Mutating a helical minibinder against a Shewanella STAS domain

The target was a STAS domain-containing protein from Shewanella.

Target sequence: MAQFRNDDGYCYLTGRLAHSDVITLWPSREQLISADTQCIDCSGLDYIDSAGVAMLAQLVVKHQCAQLTFKMLPLQTQKLIDLYDLQAFFPEEAQ

Starting binder, a 63-residue minibinder: SSRASRERRRRRERALRRMEEDYERRMRALERAAGSLSPEEVERKARDLEEELSLMRAFIEAL

A model of the two together, with the target as the first chain:
């Protein structure tokens, strides 16, 4: 099951975020990403399905303090985002 | 504004349509593979696909 570890403006998303994990995590959704987070780092994300991508889009929309950006999106995740035309919800961190 | 609202609605509709097309492809692939799986495995995989679709639909409709 995926872990959301918040540290100083970053949220490190690691592990697996599939539909069964989404069901387990959704009740605690308001505690997954801290209010000061500006970027979700996906370098440790091992697997995601379409429900996981849709959950992340919802978390982005509901994040009030700043628009979340993403770093190190895996290729599988990028393909799902493109397939469903969800790019507007997944801006990448500027460098 | 109503222009921004129409844009969001069209984006949702495209996402849902693409999701359903992808899901049909995956269900068809499962049907082709069913001969090499136990009946219990086939049913479990079908349930997993349906649950994934149900959750994605709900989340996308709420965007």
């Amino acid at each position: 099951m995926a872990q959301f570890r918040n540290d100083d403006g970053y949220c490190y998303l690691t592990g697996r975020l599939a539909h069964s994990d989404v069901i387990t995590l959704w009740p605690s959704r308001e505690q997954l990403i801290s209010a000061d987070t500006q970027c979700i780092d996906c370098s440790g994300l091992d697997y995601i399905d379409s429900a996981g991508v849709a959950m992340l889009a919802q978390l982005v929309v509901k994040h009030q303090c700043a628009q979340l950006t993403f770093k190190m999106l895996p290729l599988q995740t990028q393909k799902l985002i493109d397939l469903y035309d969800l790019q507007a919800f997944f801006p990448e961190e500027a460098q | 504004s109503s222009r921004a609202s129409r844009e969001r609605r069209r984006r949702r509709e495209r996402a849902l349509r693409r999701m359903e097309e992808d899901y049909e492809r995956r269900m068809r692939a499962l049907e082709r593979a069913a001969g090499s799986l136990s009946p219990e495995e086939v049913e479990r995989k079908a349930r997993d696909l349906e649950e994934e679709l149900s959750l994605m639909r709900a989340f996308i409709e709420a965007l």

All structures and binding effects described here were predicted by computation, and none was measured in a laboratory.

With E52K, the binder was predicted to bind the target far less tightly. On the binder's second helix, E52 had hydrogen-bonded to both the side chain and backbone of target S50, despite lying near the like charge of target D49. Lysine formed a salt bridge with D49 and still touched target H19, but lost S50. The hydrogen bonds were probably worth more than the charge pair. The starting design remained the baseline.

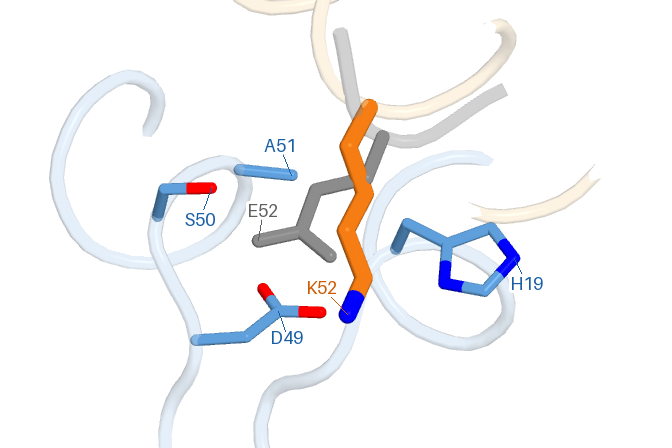
E52K beside target H19, D49, S50 and A51, with the old side chain in gray, the new one in orange and target residues in blue. The close-ups each come from a single predicted structure, whose polar contacts are dashed; only those that persist from model to model count as bonds in the text.

The complex with the R11H and A62G variant was modelled as tighter than the baseline. On the first helix, R11 had only grazed target D85, whereas histidine rested against it and hydrogen-bonded to its backbone. Glycine at 62 gave up a marginal contact with target Q58. The new hydrogen bond was a plausible source of the gain, though neither mutation was tested alone. Both were carried forward.

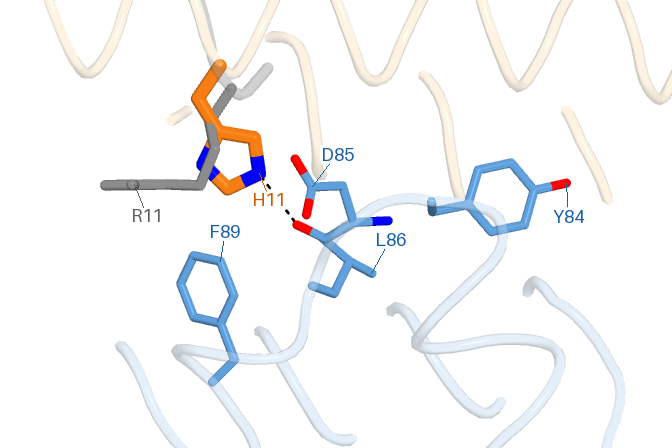
R11H with target Y84, D85, L86 and F89.

Against this new baseline, E61A likely lost on binding. Neither glutamate nor alanine at this position near the binder's C-terminus made lasting contact with the target, so the contacts did not explain the result. E61 was retained.

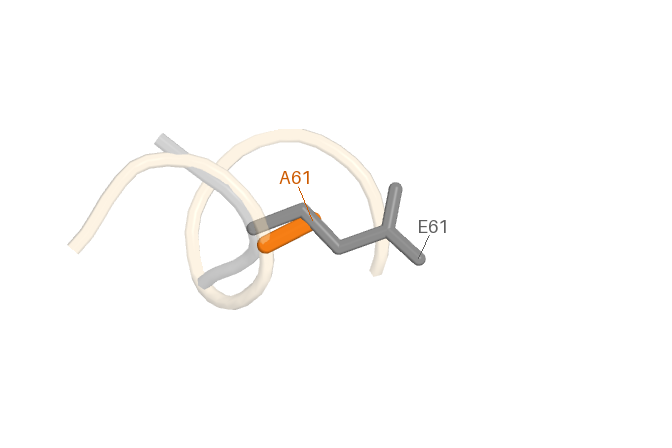
E61A, with no target residue near enough to be drawn.

As for D48H with F59L, the binder ended up with much weaker predicted binding. Binder D48 had lain against target H19, a contact that histidine did not keep. F59 had covered target A54, A57, Q58, V61 and F89, while leucine sat against W26, A51 and A54 and made a backbone hydrogen bond to Q58. The whole binder shifted, and the hydrogen bonds from its H11 and E52 to the target backbone disappeared. Those losses may have mattered, but could not be assigned to either mutation. Neither was kept.

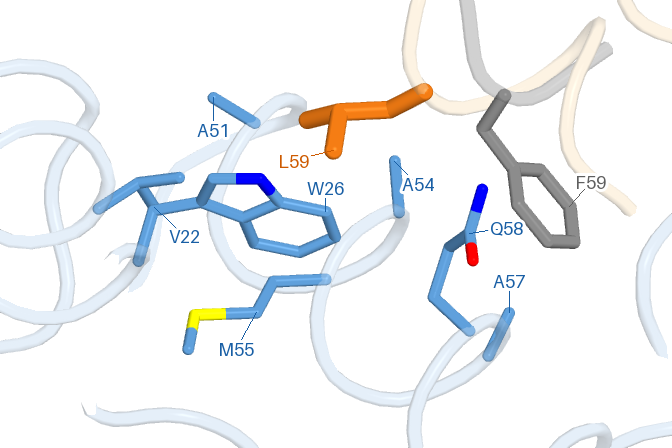
F59L with target V22, W26, A51, A54, M55, A57 and Q58.

With H11R and E52L, the binder appeared to bind far less tightly in the prediction, which found no reliable bound arrangement. Position 11 reverted to a residue the starting design had tolerated. Suspicion therefore fell more on leucine, whose side chain could not reproduce the hydrogen bonds from E52 to target S50. The pair was discarded.

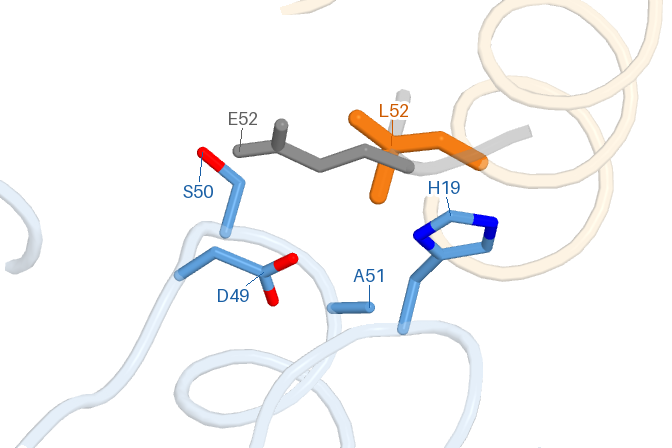
E52L with target H19, D49, S50 and A51.

The D48I complex was computed to be much weaker than the baseline. Isoleucine still touched target H19, as aspartate had, although binder E52 lost its own contact with that histidine. Touching H19 was evidently not enough, and an acidic partner may have suited its polar ring better than a branched hydrocarbon. D48 stayed.

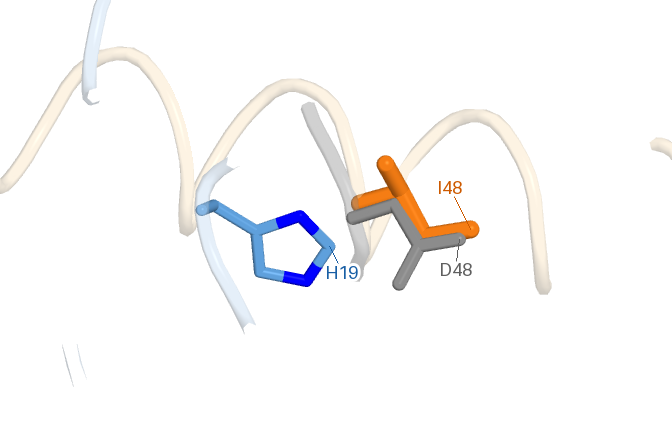
D48I next to target H19.

Against the baseline, D22F with E52W likely lost on binding by a wide margin, and no dependable placement emerged. Binder D22 had touched target L83 and hydrogen-bonded to Y84, while E52 had bonded to S50. Large aromatic rings probably fitted poorly at one or both of these polar sites. Both were dropped.

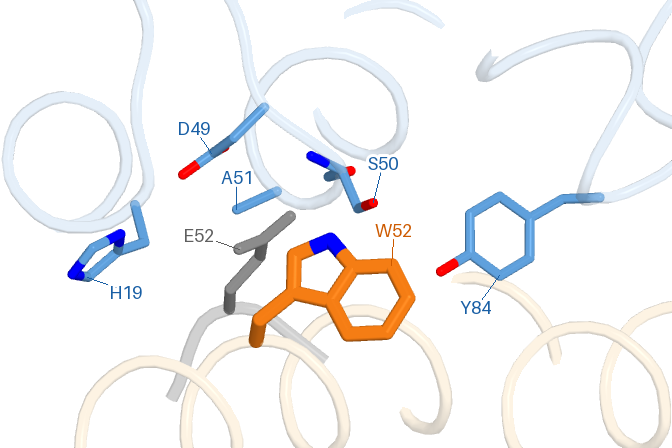
E52W, with the variant laid onto the earlier design's pose, beside target H19, D49, S50, A51 and Y84.

As for E52N with F59E, the binder ended up binding worse in the model. Asparagine exchanged the hydrogen bonds to target S50 for bonds to H19, D49 and the backbone of A51. Glutamate at 59 left the phenylalanine's site for W26, A51, A54 and M55, bonding to the M55 backbone. Losing S50 and placing a charge among nonpolar groups were both plausible costs. The baseline stood.

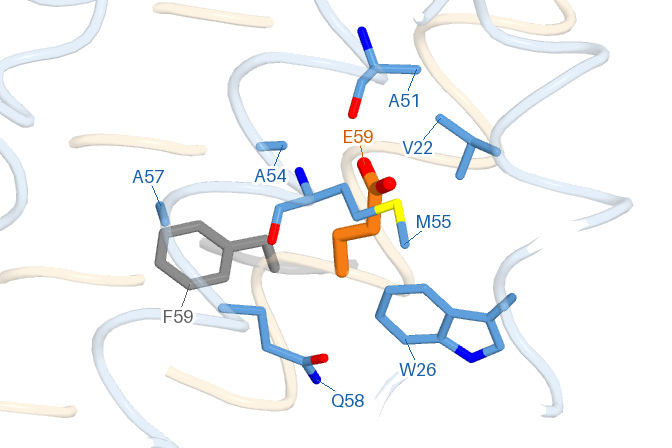
F59E with target V22, W26, A51, A54, M55, A57 and Q58.

With E51P and L53D, the binder was expected to bind far less tightly, and its position on the target became uncertain. Binder E51 had touched target H19, and L53 had brushed S50 and Y84. Proline lacks the backbone hydrogen that a helix needs, and aspartate favors helices much less than leucine does. The pair may thus have distorted the helix on either side of E52, and it was not kept.

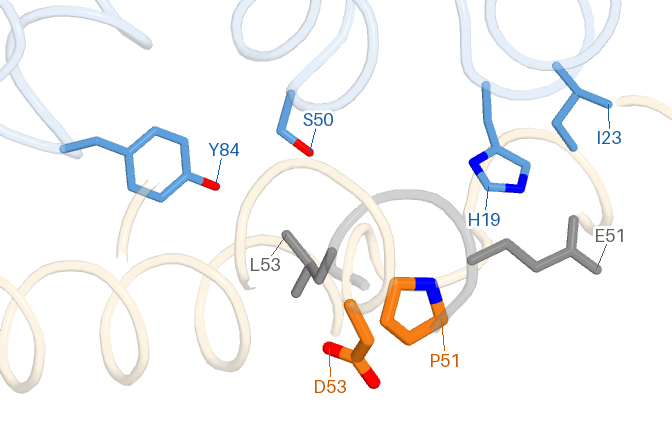
E51P and L53D with target H19, I23, S50 and Y84.

The complex with the H11I and F59L variant was predicted to be tighter than the baseline. Isoleucine surrendered the hydrogen bond to target D85 for nonpolar contact with F89, and binder R8 came to rest on V61 and F89. Leucine settled against target W26, A54, M55 and Q58, with a backbone hydrogen bond to Q58. The first helix appeared to take over surface that F59 had covered. Since F59L had also been part of a losing pair, its effect could not be separated from its partner's. Both mutations entered the baseline.

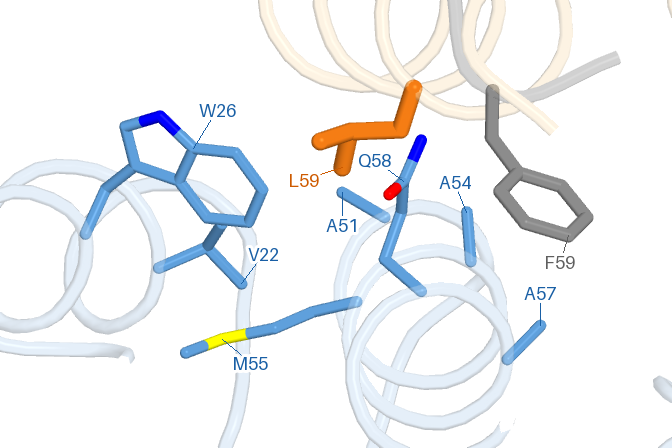
F59L with target V22, W26, A51, A54, M55, A57 and Q58.

Against that baseline, R8E with L59F likely lost heavily on binding. Glutamate abandoned the contacts that binder R8 had made with target V61 and F89. Phenylalanine preserved those of leucine and added V22, although binder L55 lost V22. This pointed tentatively to the shorter, oppositely charged residue at 8 as the greater cost. Neither mutation was adopted.

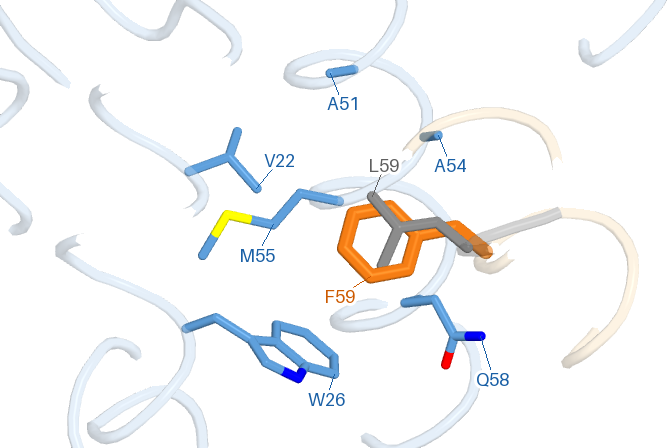
L59F with target V22, W26, A51, A54, M55 and Q58.

As for R18K, predicted binding ended up about as good as before. On the first helix, R18 had hydrogen-bonded to the backbone of target D82 and L83. Lysine lost those bonds, stayed against Y84 and D85, and formed a salt bridge with D85. One polar interaction seemed to compensate for the other, and R18 remained.

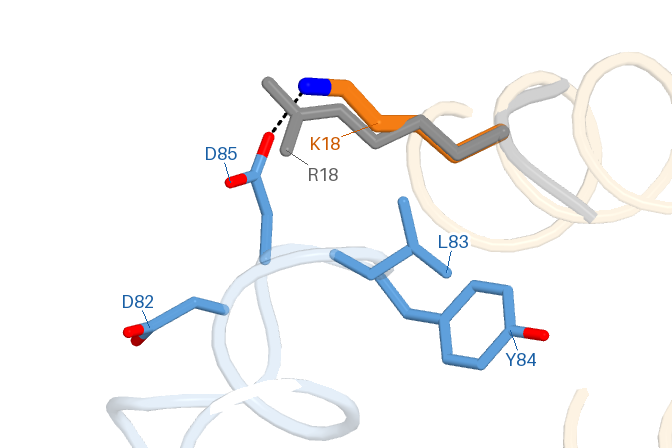
R18K with target D82, L83, Y84 and D85.

With M56A, the binder was modelled to bind more tightly. On the second helix, methionine had touched target S50 and Y84, whereas alanine lay against S50 and A51. Elsewhere, binder A15 reached target L86 and binder L53 reached S50, while R8 lost F89 and L59 no longer packed against Q58. Removing bulk probably let the helices seat more snugly. M56A joined the baseline.

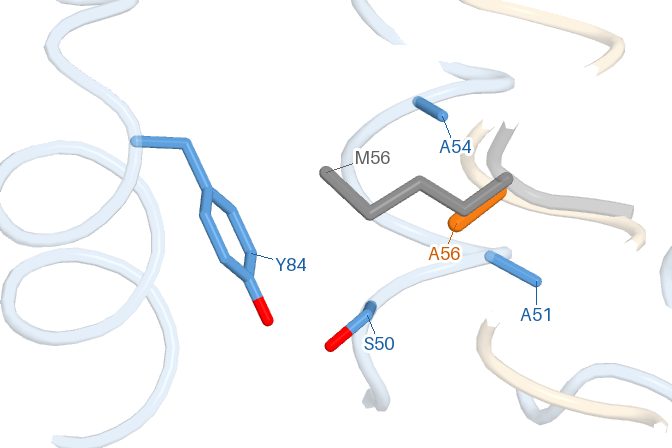
M56A with target S50, A51, A54 and Y84.

The complex with the R26H and A56V variant was computed to be far weaker than the baseline. Histidine lost the faint contacts of binder R26 with target S50 and Y84. Valine touched the same residues as alanine, but binder D22 parted from Y84, and D48 lost its hydrogen bond to H19. A branched side chain may have propped the binder away from the target, although R26H could also have contributed. Both were rejected.

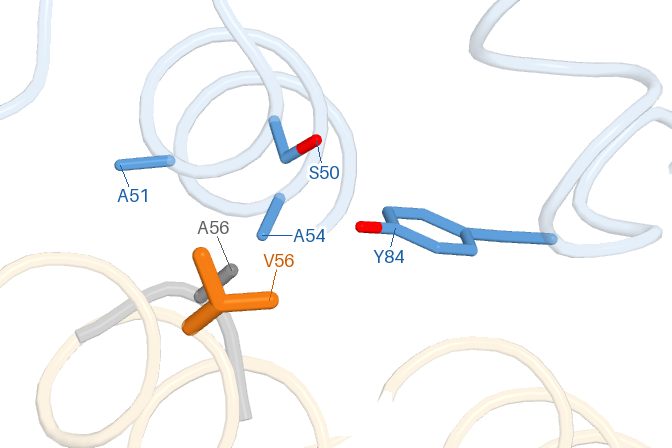
A56V with target S50, A51, A54 and Y84.

Against the baseline, M19E with L63R likely lost badly on binding, leaving no credible bound arrangement. Binder M19 had rested on target Y84, and the terminal L63 on A57, Q58, V61 and F89. Each mutation put a charge against a largely nonpolar surface, so either could have been responsible. Neither was carried forward.

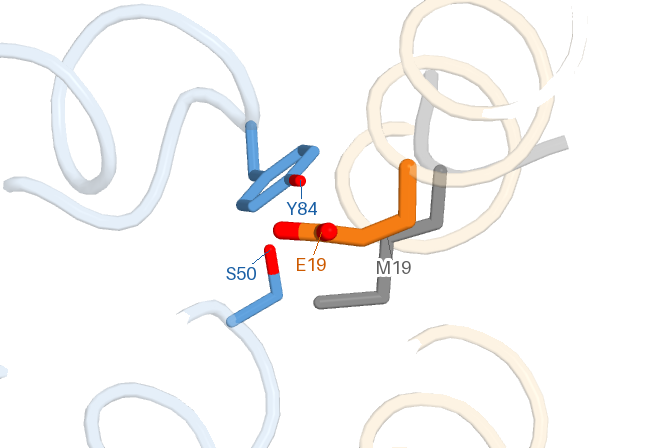
M19E, with the variant laid onto the earlier design's pose, beside target S50 and Y84.

As for D48E with L59F, the binder was predicted to bind about as well as before. Glutamate kept the negative charge but only skimmed target H19, losing the hydrogen bond. Phenylalanine retained the contacts of leucine and added packing against target V22 and Q58. Either both mutations were tolerated or their effects cancelled. The baseline did not change.

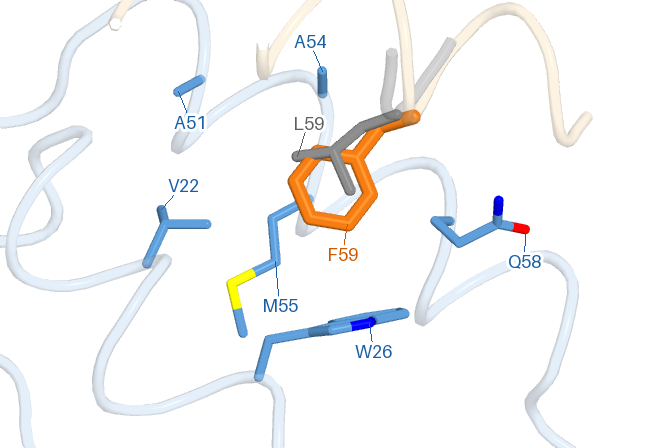
L59F with target V22, W26, A51, A54, M55 and Q58.

With D22Q, the binder appeared in the model to bind about as tightly. Glutamine still lay against target L83 and Y84 but lacked the aspartate's hydrogen bond to Y84, and binder L53 lost contact with S50. That bond thus seemed dispensable when the packing survived. D22 was retained.

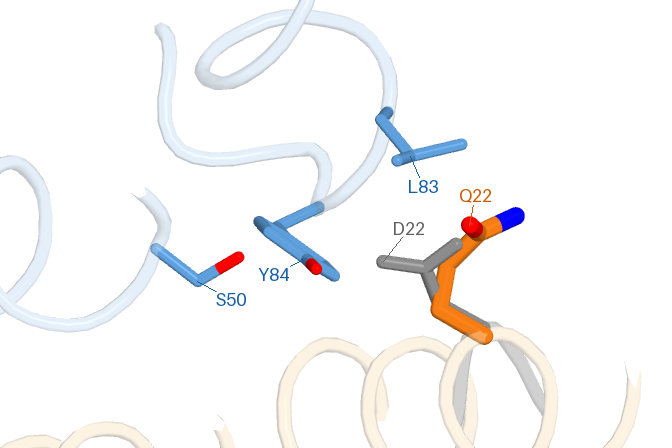
D22Q with target S50, L83 and Y84.

The best design overall was the baseline established by M56A. It differed from the start by R11I, M56A, F59L and A62G, had a confidently modelled interface, and was predicted to bind far better.

Final binder: SSRASRERRRIRERALRRMEEDYERRMRALERAAGSLSPEEVERKARDLEEELSLARALIEGL

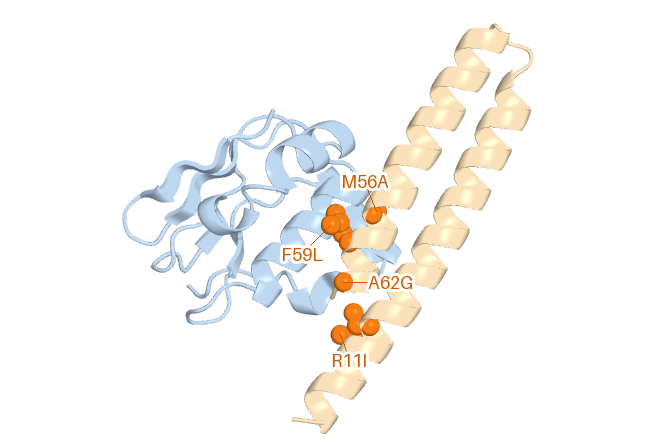
The whole final complex, with the target in pale blue, the binder in pale orange and side chains that differ from the start as orange spheres.

On the binder's second helix, the predictions favored polar anchors followed by a nonpolar face. Glutamate at 52 bonded to target S50, and every variant that replaced it fared worse, even one that paired a positive charge with D49. Position 48 did best with an acid beside target H19. Alanine was preferred to methionine at 56, against target S50 and A51. Leucine, or possibly phenylalanine, suited 59 at target W26, A54 and M55. Binder L55 and I60, never varied, and L63 completed that face.

On the first helix, the favored design placed R8 on target V61, I11 on F89 and M19 on Y84, with the untested R14 paired to D85. Position 18 accepted arginine or lysine, and 22 accepted aspartate or glutamine. The predictions argued against replacing E52, putting isoleucine at 48, or assuming that a residue without contacts, such as E61, was free to change. Less directly, because the evidence came from paired mutations, they disfavored an acid at 8, charges at 19, 59 or 63, branching at 56, and proline within the second helix.